# Redesigning a minibinder against a DUF1330 protein

Our target was a DUF1330 domain-containing protein from Alphaproteobacteria.

Target sequence: MIVRYGIYEGSVAAENQAQFDRNMGDEVVPMLARMPGVLEVRLLRGIGVGALAPRYHQMIELSFADDAGLLMAMNSAERRDIGRVQAPSLDLFSGHTPHANFSVTRRLRGANVK

Starting binder sequence: MLTREELVREVEEVLEELERLLKEALASGRLTQEEVDAIKINGGSYLTVVDFYKEHRKGKTNEEMKRDYFEFLVERVRQ

The two are predicted to dock like this:
């Protein structure tokens, strides 16, 4: 299993937060979910306030069964076309937007999960 | 200073050119399939091009950015 993170390392001005969130939730995330090979999309908000405000404002997590699934998404028309959907949110974002990719090497359920 | 529409268009052109240059580099033996795949995964997104633009677009043409981005990724994949 592969997980890929689109990382929003930075901030969104308070007056723009609602617009940023609407575009992410209504436009960006649904288009990412349509990419071939994607099993699940999670939209993640950093937790913290004030001096503890998170370095990572947001992450978008994509899950894939394997490398072939990841490459299928990376070669897709959705991947090529998503810039038009992402641009309104990127206009409101100050910071860096790197990607990180991971192979899941171990999964355990929590000891107290039924 | 680029408008939103101009930036989107330029970035899409950079990504289109990246795809073309990767095919050429694979065919010529400059890059292996593993290197091409790594470049697509780590640099073939709208977000990564925009991030590159923040540091590198000033004083360049779109044609220079297409070449510069490709060479930047090739250098990084070989590190």
């Amino acid at each position: 299993m592969i997980v890929r993170y689109g990382i929003y390392e930075g901030s969104v001005a308070a007056e723009n937060q609602a617009q940023f969130d609407r575009n992410m939730g209504d436009e960006v995330v649904p288009m990412l979910a349509r990419m071939p090979g994607v099993l699940e999309v999670r939209l993640l908000r950093g937790i913290g306030v004030g001096a503890l405000a998170p370095r990572y404002h947001q992450m978008i997590e994509l899950s894939f069964a394997d490398d072939a699934g990841l490459l299928m998404a990376m070669n897709s028309a959705e991947r090529r076309d998503i810039g038009r959907v992402q641009a309104p949110s990127l206009d409101l974002f100050s910071g860096h937007t790197p990607h990180a990719n991971f192979s899941v090497t171990r999964r355990l359920r929590g000891a107290n999960v039924k | 200073m680029l408008t939103r529409e101009e930036l989107v268009r330029e970035v899409e052109e950079v990504l289109e050119e990246l795809e073309r240059l990767l095919k050429e580099a694979l065919a010529s033996g400059r890059l292996t399939q593993e290197e091409v795949d790594a470049i697509k995964i780590n640099g073939g997104s709208y977000l990564t091009v925009v991030d590159f633009y923040k540091e590198h677009r000033k004083g360049k043409t779109n044609e220079e950015m297409k070449r510069d981005y490709f060479e930047f990724l090739v250098e990084r994949v070989r590190q």

Everything you will learn here about binding, structures and outcomes alike, was predicted by computer rather than measured.

## Round 1: D51E

We began with D51E, in the binder's third helix, and the design ranked about level with the start. The aspartate had rested against the target's H96 and hydrogen-bonded to it. Glutamate, one carbon longer, kept those contacts and also bonded to the target's T97, but binder L47 lost its backbone hydrogen bond to that same threonine. Gain and loss may have cancelled, and the starting design remained the incumbent.

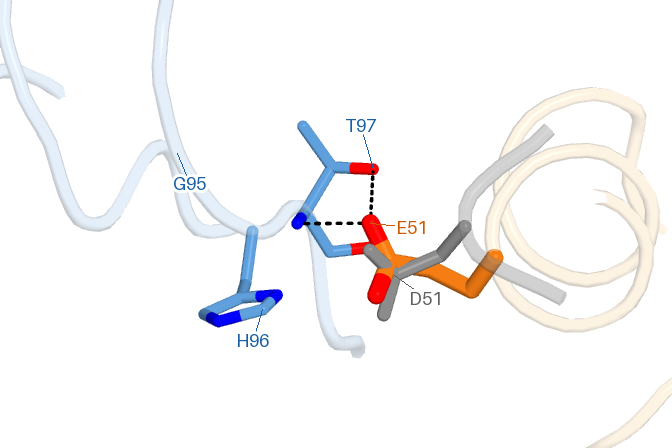
Here is D51E, with the old side chain in gray, the new one in orange, and target residues G95, H96 and T97 in blue. These views use one predicted model apiece and draw its polar contacts as dashes; some don't hold up in repeat predictions, and the text doesn't count them.

## Round 2: L7R

With L7R, in the first helix, the modelled interaction got much stronger. Leucine had made no lasting contact with the target, whereas arginine formed a salt bridge to its D91. Binder R4 already paired with that aspartate, so the likely benefit was more positive charge around an acidic site. Binder R4 and E12 gave up some packing but kept their salt bridges. This design became the incumbent.

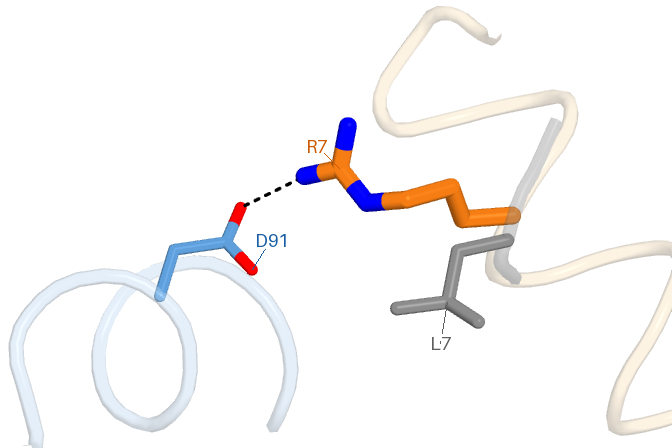
L7R is shown beside the target's D91.

## Round 3: D37Q+D51H

The pair D37Q+D51H underperformed the incumbent in silico and was dropped. In the second helix, glutamine lay against the target's L71 just as aspartate had. Histidine at 51 still touched the target's H96 but no longer hydrogen-bonded to it, and binder T48 lost its packing against target H99. Those losses might explain the result, though we could not separate the two replacements.

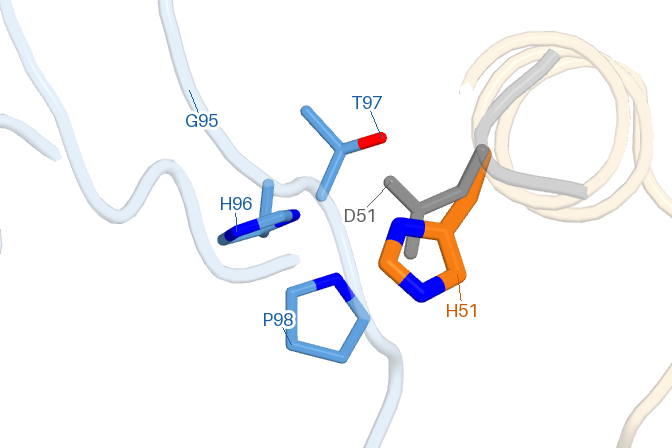
D51H appears with the target stretch from G95 to P98.

## Round 4: R4P+E19I

R4P+E19I, both in the first helix, was computed to be unfavorable. Consider what binder R4 had been doing: it lay across the target's A87 and P88 and formed a salt bridge with D91. Proline, compact and uncharged, only grazed D91. Binder E19 had merely brushed the target's R80, and isoleucine found no stable partner, so the missing arginine seemed the likelier cause. Neither replacement was kept.

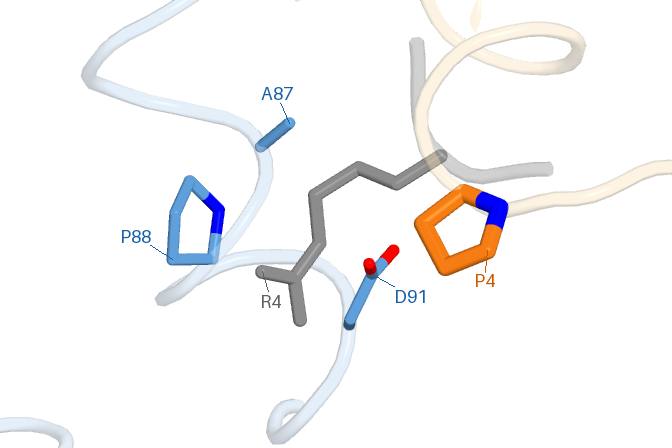
Here you see R4P with target residues A87, P88 and D91.

## Round 5: D37N

D37N left the predicted affinity essentially unchanged, and the incumbent stayed. Aspartate and asparagine are nearly the same size, and both leaned on the target's L71. A leucine side chain offers no partner for a charge, which may be why swapping acid for amide mattered so little.

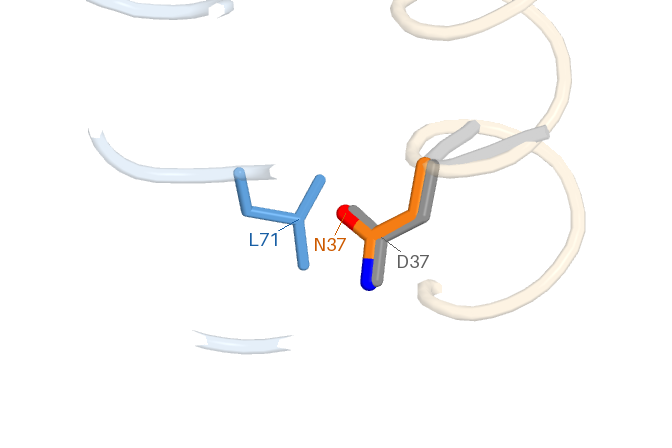
D37N is drawn next to the target's L71.

## Round 6: Y46T+L47Q

Next came Y46T+L47Q, neighbors in the third helix, and the design ranked lower. Tyrosine had covered the target's G83 and L90; threonine reached only G83. Leucine had nestled among target residues Y8, Q86, L90, T97 and H99. Glutamine lost Y8 but added hydrogen bonds to Q86 and the backbone of T97 and P98. At the target's H99, a hydrogen bond from binder S45 appeared while the contact from binder T48 went.

The new polar contacts apparently did not repay the lost packing, but either replacement could have been responsible. Both were set aside.

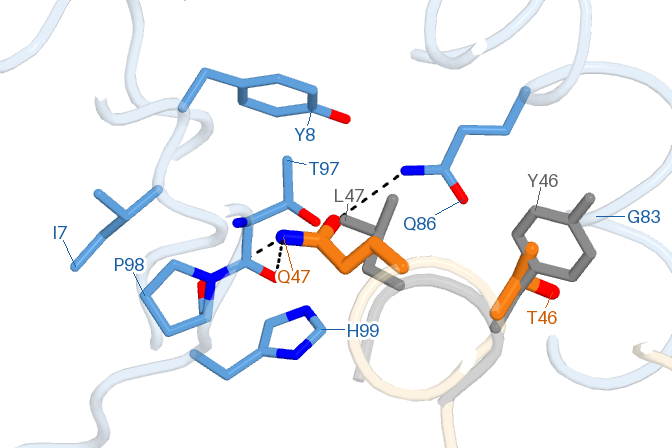
Y46T+L47Q is shown among target residues including Y8, G83, Q86, T97 and H99.

## Round 7: V8R+L47S

V8R+L47S was expected to reduce affinity and was not retained. Valine had touched the target's R84; arginine instead lay against A87 and paired with D91. Meanwhile, binder R4 shifted its packing from target A87 and P88 to D91, and binder E12 lost its salt bridge to R84.

At 47, the small serine kept only the contact with target L90 and the backbone bond to T97. Binder S45 gained hydrogen bonds to the target's R4 and R79, but these seemed too little to offset the disruption.

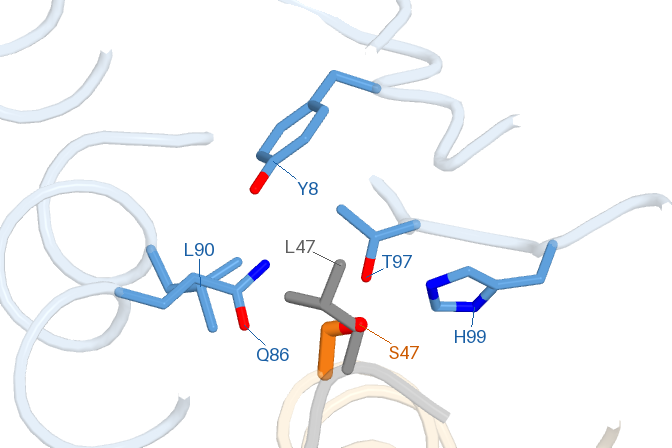
This view shows L47S with target residues Y8, Q86, L90, T97 and H99.

## Round 8: D51E

D51E returned, now on the design carrying L7R, and again it was computed to be neutral. We saw the same exchange: glutamate held on to the target's H96 and added bonds to T97, while binder L47 lost its backbone bond there. The incumbent kept its aspartate.

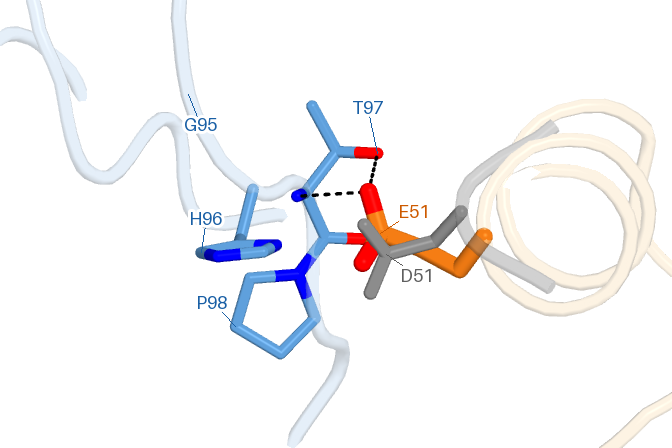
D51E is pictured with target residues G95, H96, T97 and P98.

## Round 9: R4E+V8M

R4E+V8M ranked far lower than the incumbent and was discarded. The binder could not be placed reliably on the target, so there were no new contacts to interpret. We could only reason from the old ones: glutamate put a negative charge where arginine had paired with the target's D91, which would plausibly repel it. Methionine, replacing the valine against target R84, may also have contributed.

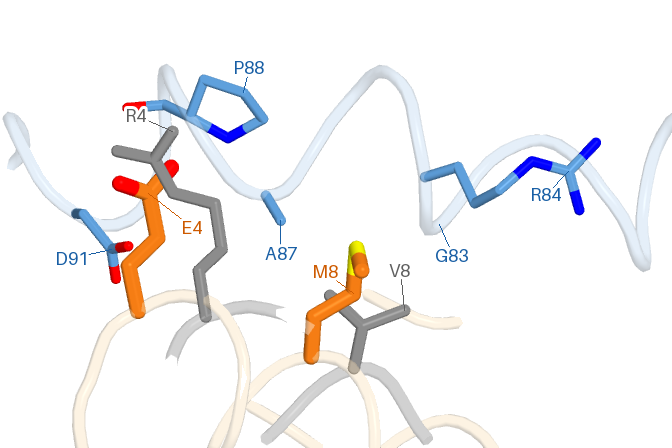
Here is R4E+V8M with target residues G83, R84, A87, P88 and D91.

## Round 10: R4V+D51R

The modelled interaction got much weaker with R4V+D51R. Valine made only glancing contact with the target's A87 and D91 and could form no salt bridge. Arginine at 51 left the target's H96 and just skimmed P98.

Nearby, binder L47 lost target Y8 and its backbone bond to T97, and binder T48 lost H99, although binder Y46 gained A87. Disturbing the first and third helices together probably accounted for the size of the drop. The incumbent stood.

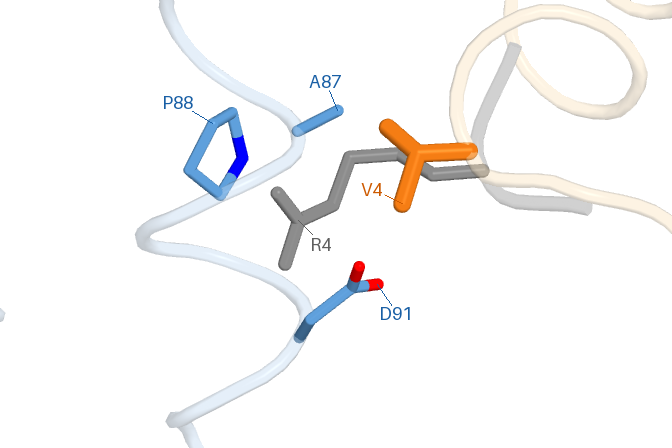
R4V appears alongside the target's A87, P88 and D91.

## Round 11: V50L

V50L, in the third helix, underperformed in silico and was not kept. Both side chains rested on the target's L90, but with the larger one present, binder L47 lost touch with target Y8. Perhaps the extra bulk nudged this helix out of position. Still, binder R4 and E12 gained packing against target D91 and R84, so the contacts gave no clear explanation.

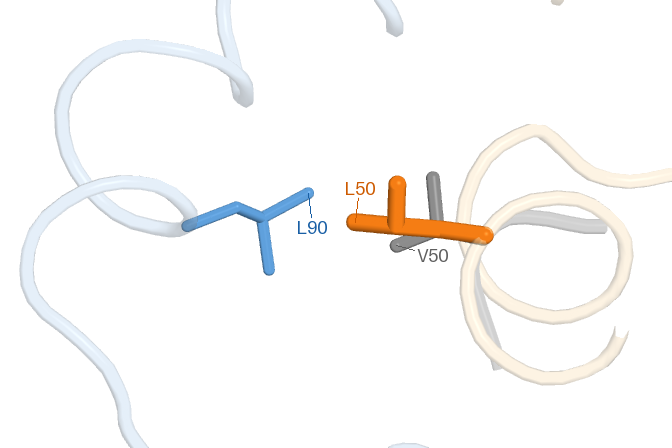
V50L is shown with the target's L90.

## Round 12: L47N

L47N was expected to enhance affinity. Asparagine gave up most of leucine's broad packing, stayed against the target's T97, and hydrogen-bonded to Q86 and T97. Elsewhere, binder T48 lost its packing against target H99, binder D51 lost its bond to H96, and binder E12 settled against R84.

Why might this have helped? Q86 and T97 are polar, and a short amide may fit their hydrogen-bonding groups well. Glutamine and serine had appeared only alongside other replacements, so we could not tell whether the benefit was peculiar to asparagine. The incumbent now carried L7R+L47N.

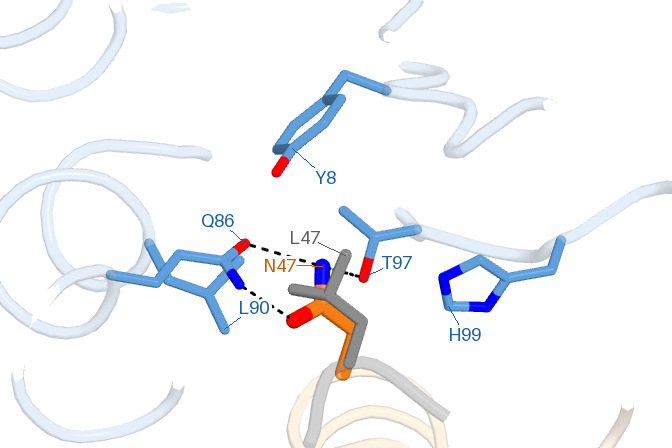
Here you see L47N amid target residues Y8, Q86, L90, T97 and H99.

## Round 13: R7K+I41W

R7K+I41W was computed to be strongly unfavorable. Lysine preserved the charge at 7 but not the salt bridge to target D91, suggesting that arginine's reach and shape mattered.

In the second helix, tryptophan kept the backbone bond to the target's R4 and the contact with L70, but traded L71 for M74. Its bulk may have displaced its neighbors, since binder D37 lost target L71 and binder K40 lost its bond to target N75. Either replacement could have been costly, and neither went forward.

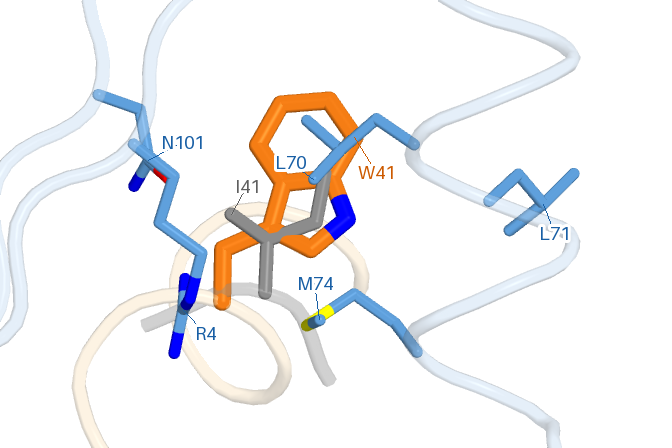
I41W is drawn with the target's R4, L70, L71, M74 and N101.

## Round 14: D51F

With D51F, the ranking hardly moved, and the incumbent remained. Phenylalanine lay against the target's H96 but could not make aspartate's hydrogen bond to the T97 backbone. Binder K54 also lost its bond to the backbone of target G95, while binder N47 gained contact with L90. An aromatic ring beside histidine may have made up for some of the lost polar contact.

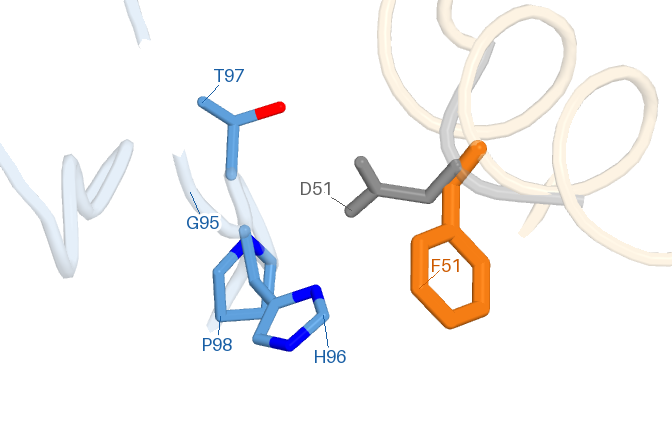
This view places D51F beside target residues G95 through P98.

## Round 15: Y46T

Y46T, this time alone, weakened the modelled interaction and was rejected. As before, threonine kept the target's G83 but fell short of L90, and a new contact between binder N47 and target H99 did not compensate. The large ring appeared useful for spanning this face of the target helix, and its loss could explain at least part of round 6.

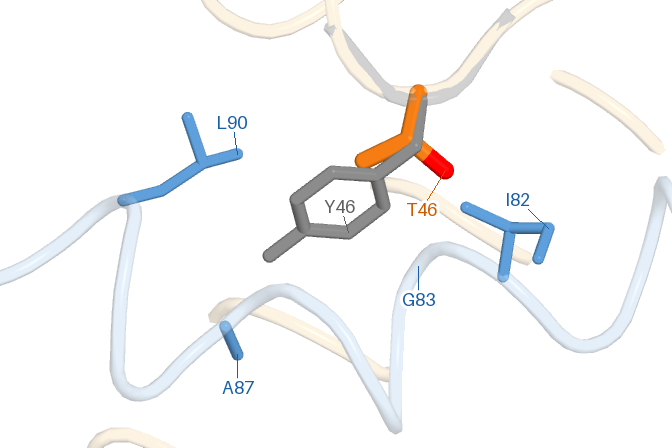
Y46T is pictured with target residues I82, G83, A87 and L90.

## Round 16: R4K+N42H

R4K+N42H underperformed by a wide margin in silico. Lysine lost arginine's hold on the target's A87 and P88 and scarcely reached D91. In the second helix, histidine only brushed target N101, to which asparagine had hydrogen-bonded.

Binder N47 also lost its bonds to target Q86 and T97, and binder V50 left L90, despite new contacts from binder S45 and Y46. Such scattered changes suggested a shift of the whole binder, attributable to neither replacement alone. The incumbent held.

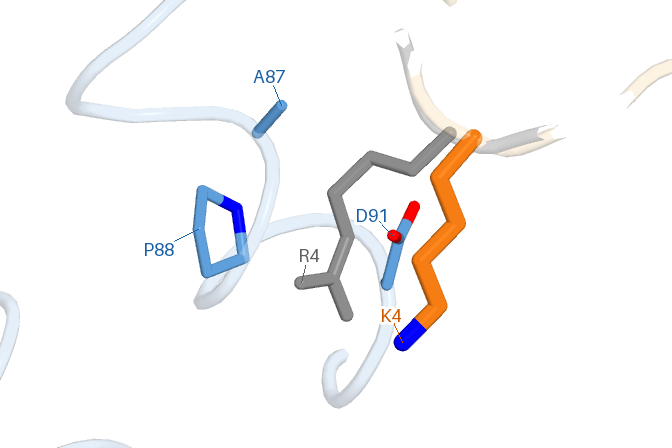
Here is R4K with target residues A87, P88 and D91.

## Round 17: K40M+T48D

K40M+T48D outperformed the incumbent in silico and took its place. In the second helix, methionine gave up lysine's hydrogen bond to target N75 but kept the backbone bond to R79. In the third, aspartate hydrogen-bonded to target H99, which threonine had only grazed.

Binder E19 gained a salt bridge to target R80, binder S45 bonded to R79 in place of binder G44, and binder Y46 reached A87. In exchange, binder N47 lost its bond to target Q86, and binder V50 lost L90. Both replacements made the binder more negative, which may have suited the target's nearby arginines, but the credit belonged to the pair.

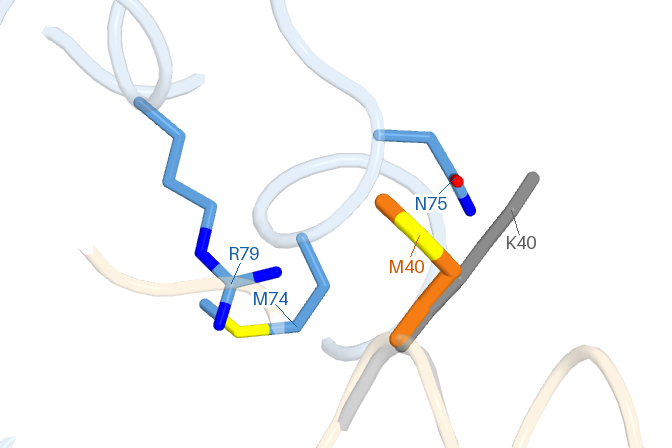
K40M appears with the target's M74, N75 and R79.

## Round 18: E12V

E12V, in the first helix, ranked lower and was dropped. Glutamate had formed a salt bridge with the target's R84, and valine made no persistent contact. Binder R9 no longer sat close to R84, which should have eased repulsion between like charges, but the lost bridge apparently mattered more.

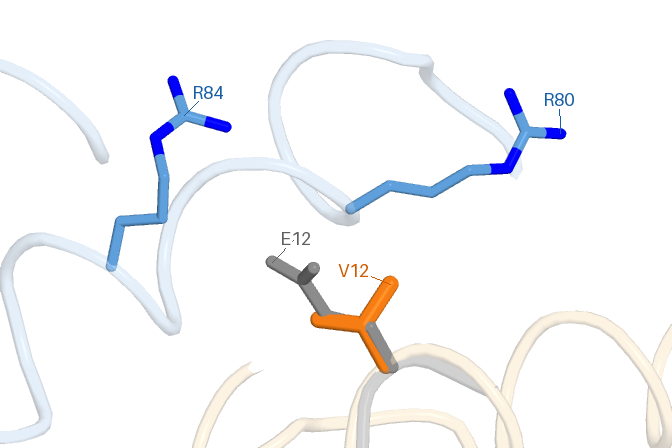
E12V is shown with target residues R80 and R84.

## Round 19: R4Y

R4Y was expected to reduce affinity, so the incumbent stayed. Tyrosine still lay across the target's A87 and P88, but the salt bridge to D91 was gone, and the only gain was binder D51 resting against target T97. Because the packing survived, this was our cleanest indication that the charge pairing at position 4 mattered in its own right.

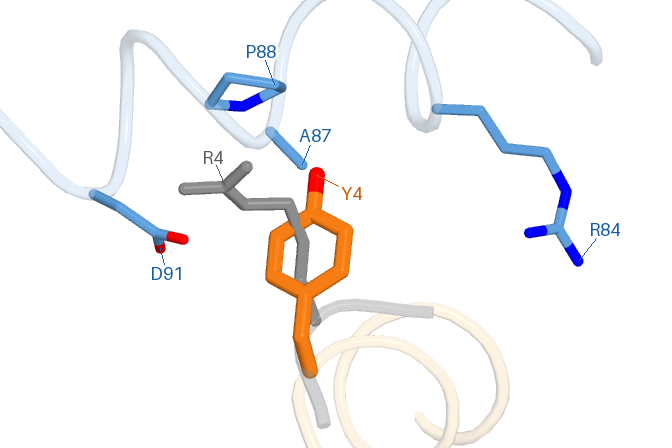
Here you see R4Y with target residues R84, A87, P88 and D91.

## The resulting design

The best design overall came from round 17. It carried L7R+K40M+L47N+T48D, ranked far higher than the start, and had a confidently predicted interface.

Final binder sequence: MLTREERVREVEEVLEELERLLKEALASGRLTQEEVDAIMINGGSYNDVVDFYKEHRKGKTNEEMKRDYFEFLVERVRQ

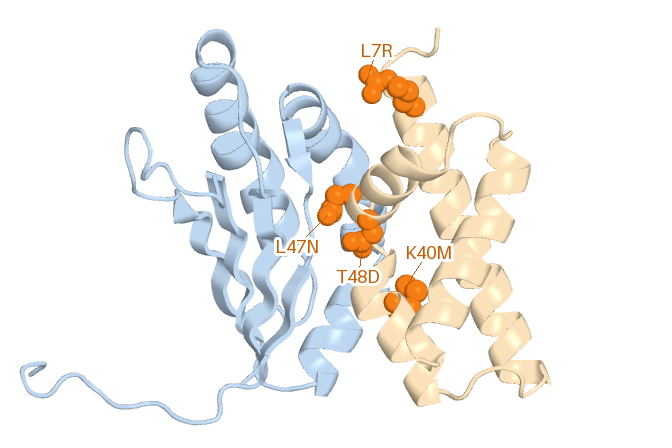
The whole final complex is shown with the target in pale blue, the binder in pale orange, and the side chains that differ from the start as orange spheres.

## What this target wanted from a binder

So what should you take away? Along the binder's first helix, the predictions favored complementary charges: arginines at 4 and 7 for the target's D91, and glutamate at 12 for its R84. Binder E19 paired with target R80 as well, though its contribution was never isolated.

In the second helix, the favored design kept isoleucine at 41 against target L70 and L71, and asparagine at 42 for target N101. In the third, the predictions preferred a large aromatic side chain at 46 over target G83 and L90, a short amide at 47 for target T97, and a compact valine at 50. Methionine at 40 and aspartate at 48, the latter bonding to target H99, were favored together. There was room for asparagine at 37, and for glutamate or phenylalanine at 51.

As for what to avoid, every design that replaced binder R4 ranked lower, although only tyrosine was tried alone. The predictions also went against removing the acid at 12, shrinking 46 and enlarging 50. Lysine at 4 or 7 and bulkier rings at 41 or 42 appeared only in pairs, but those pairs fell far behind. Above all, the predictions favored keeping arginines within reach of the target's D91.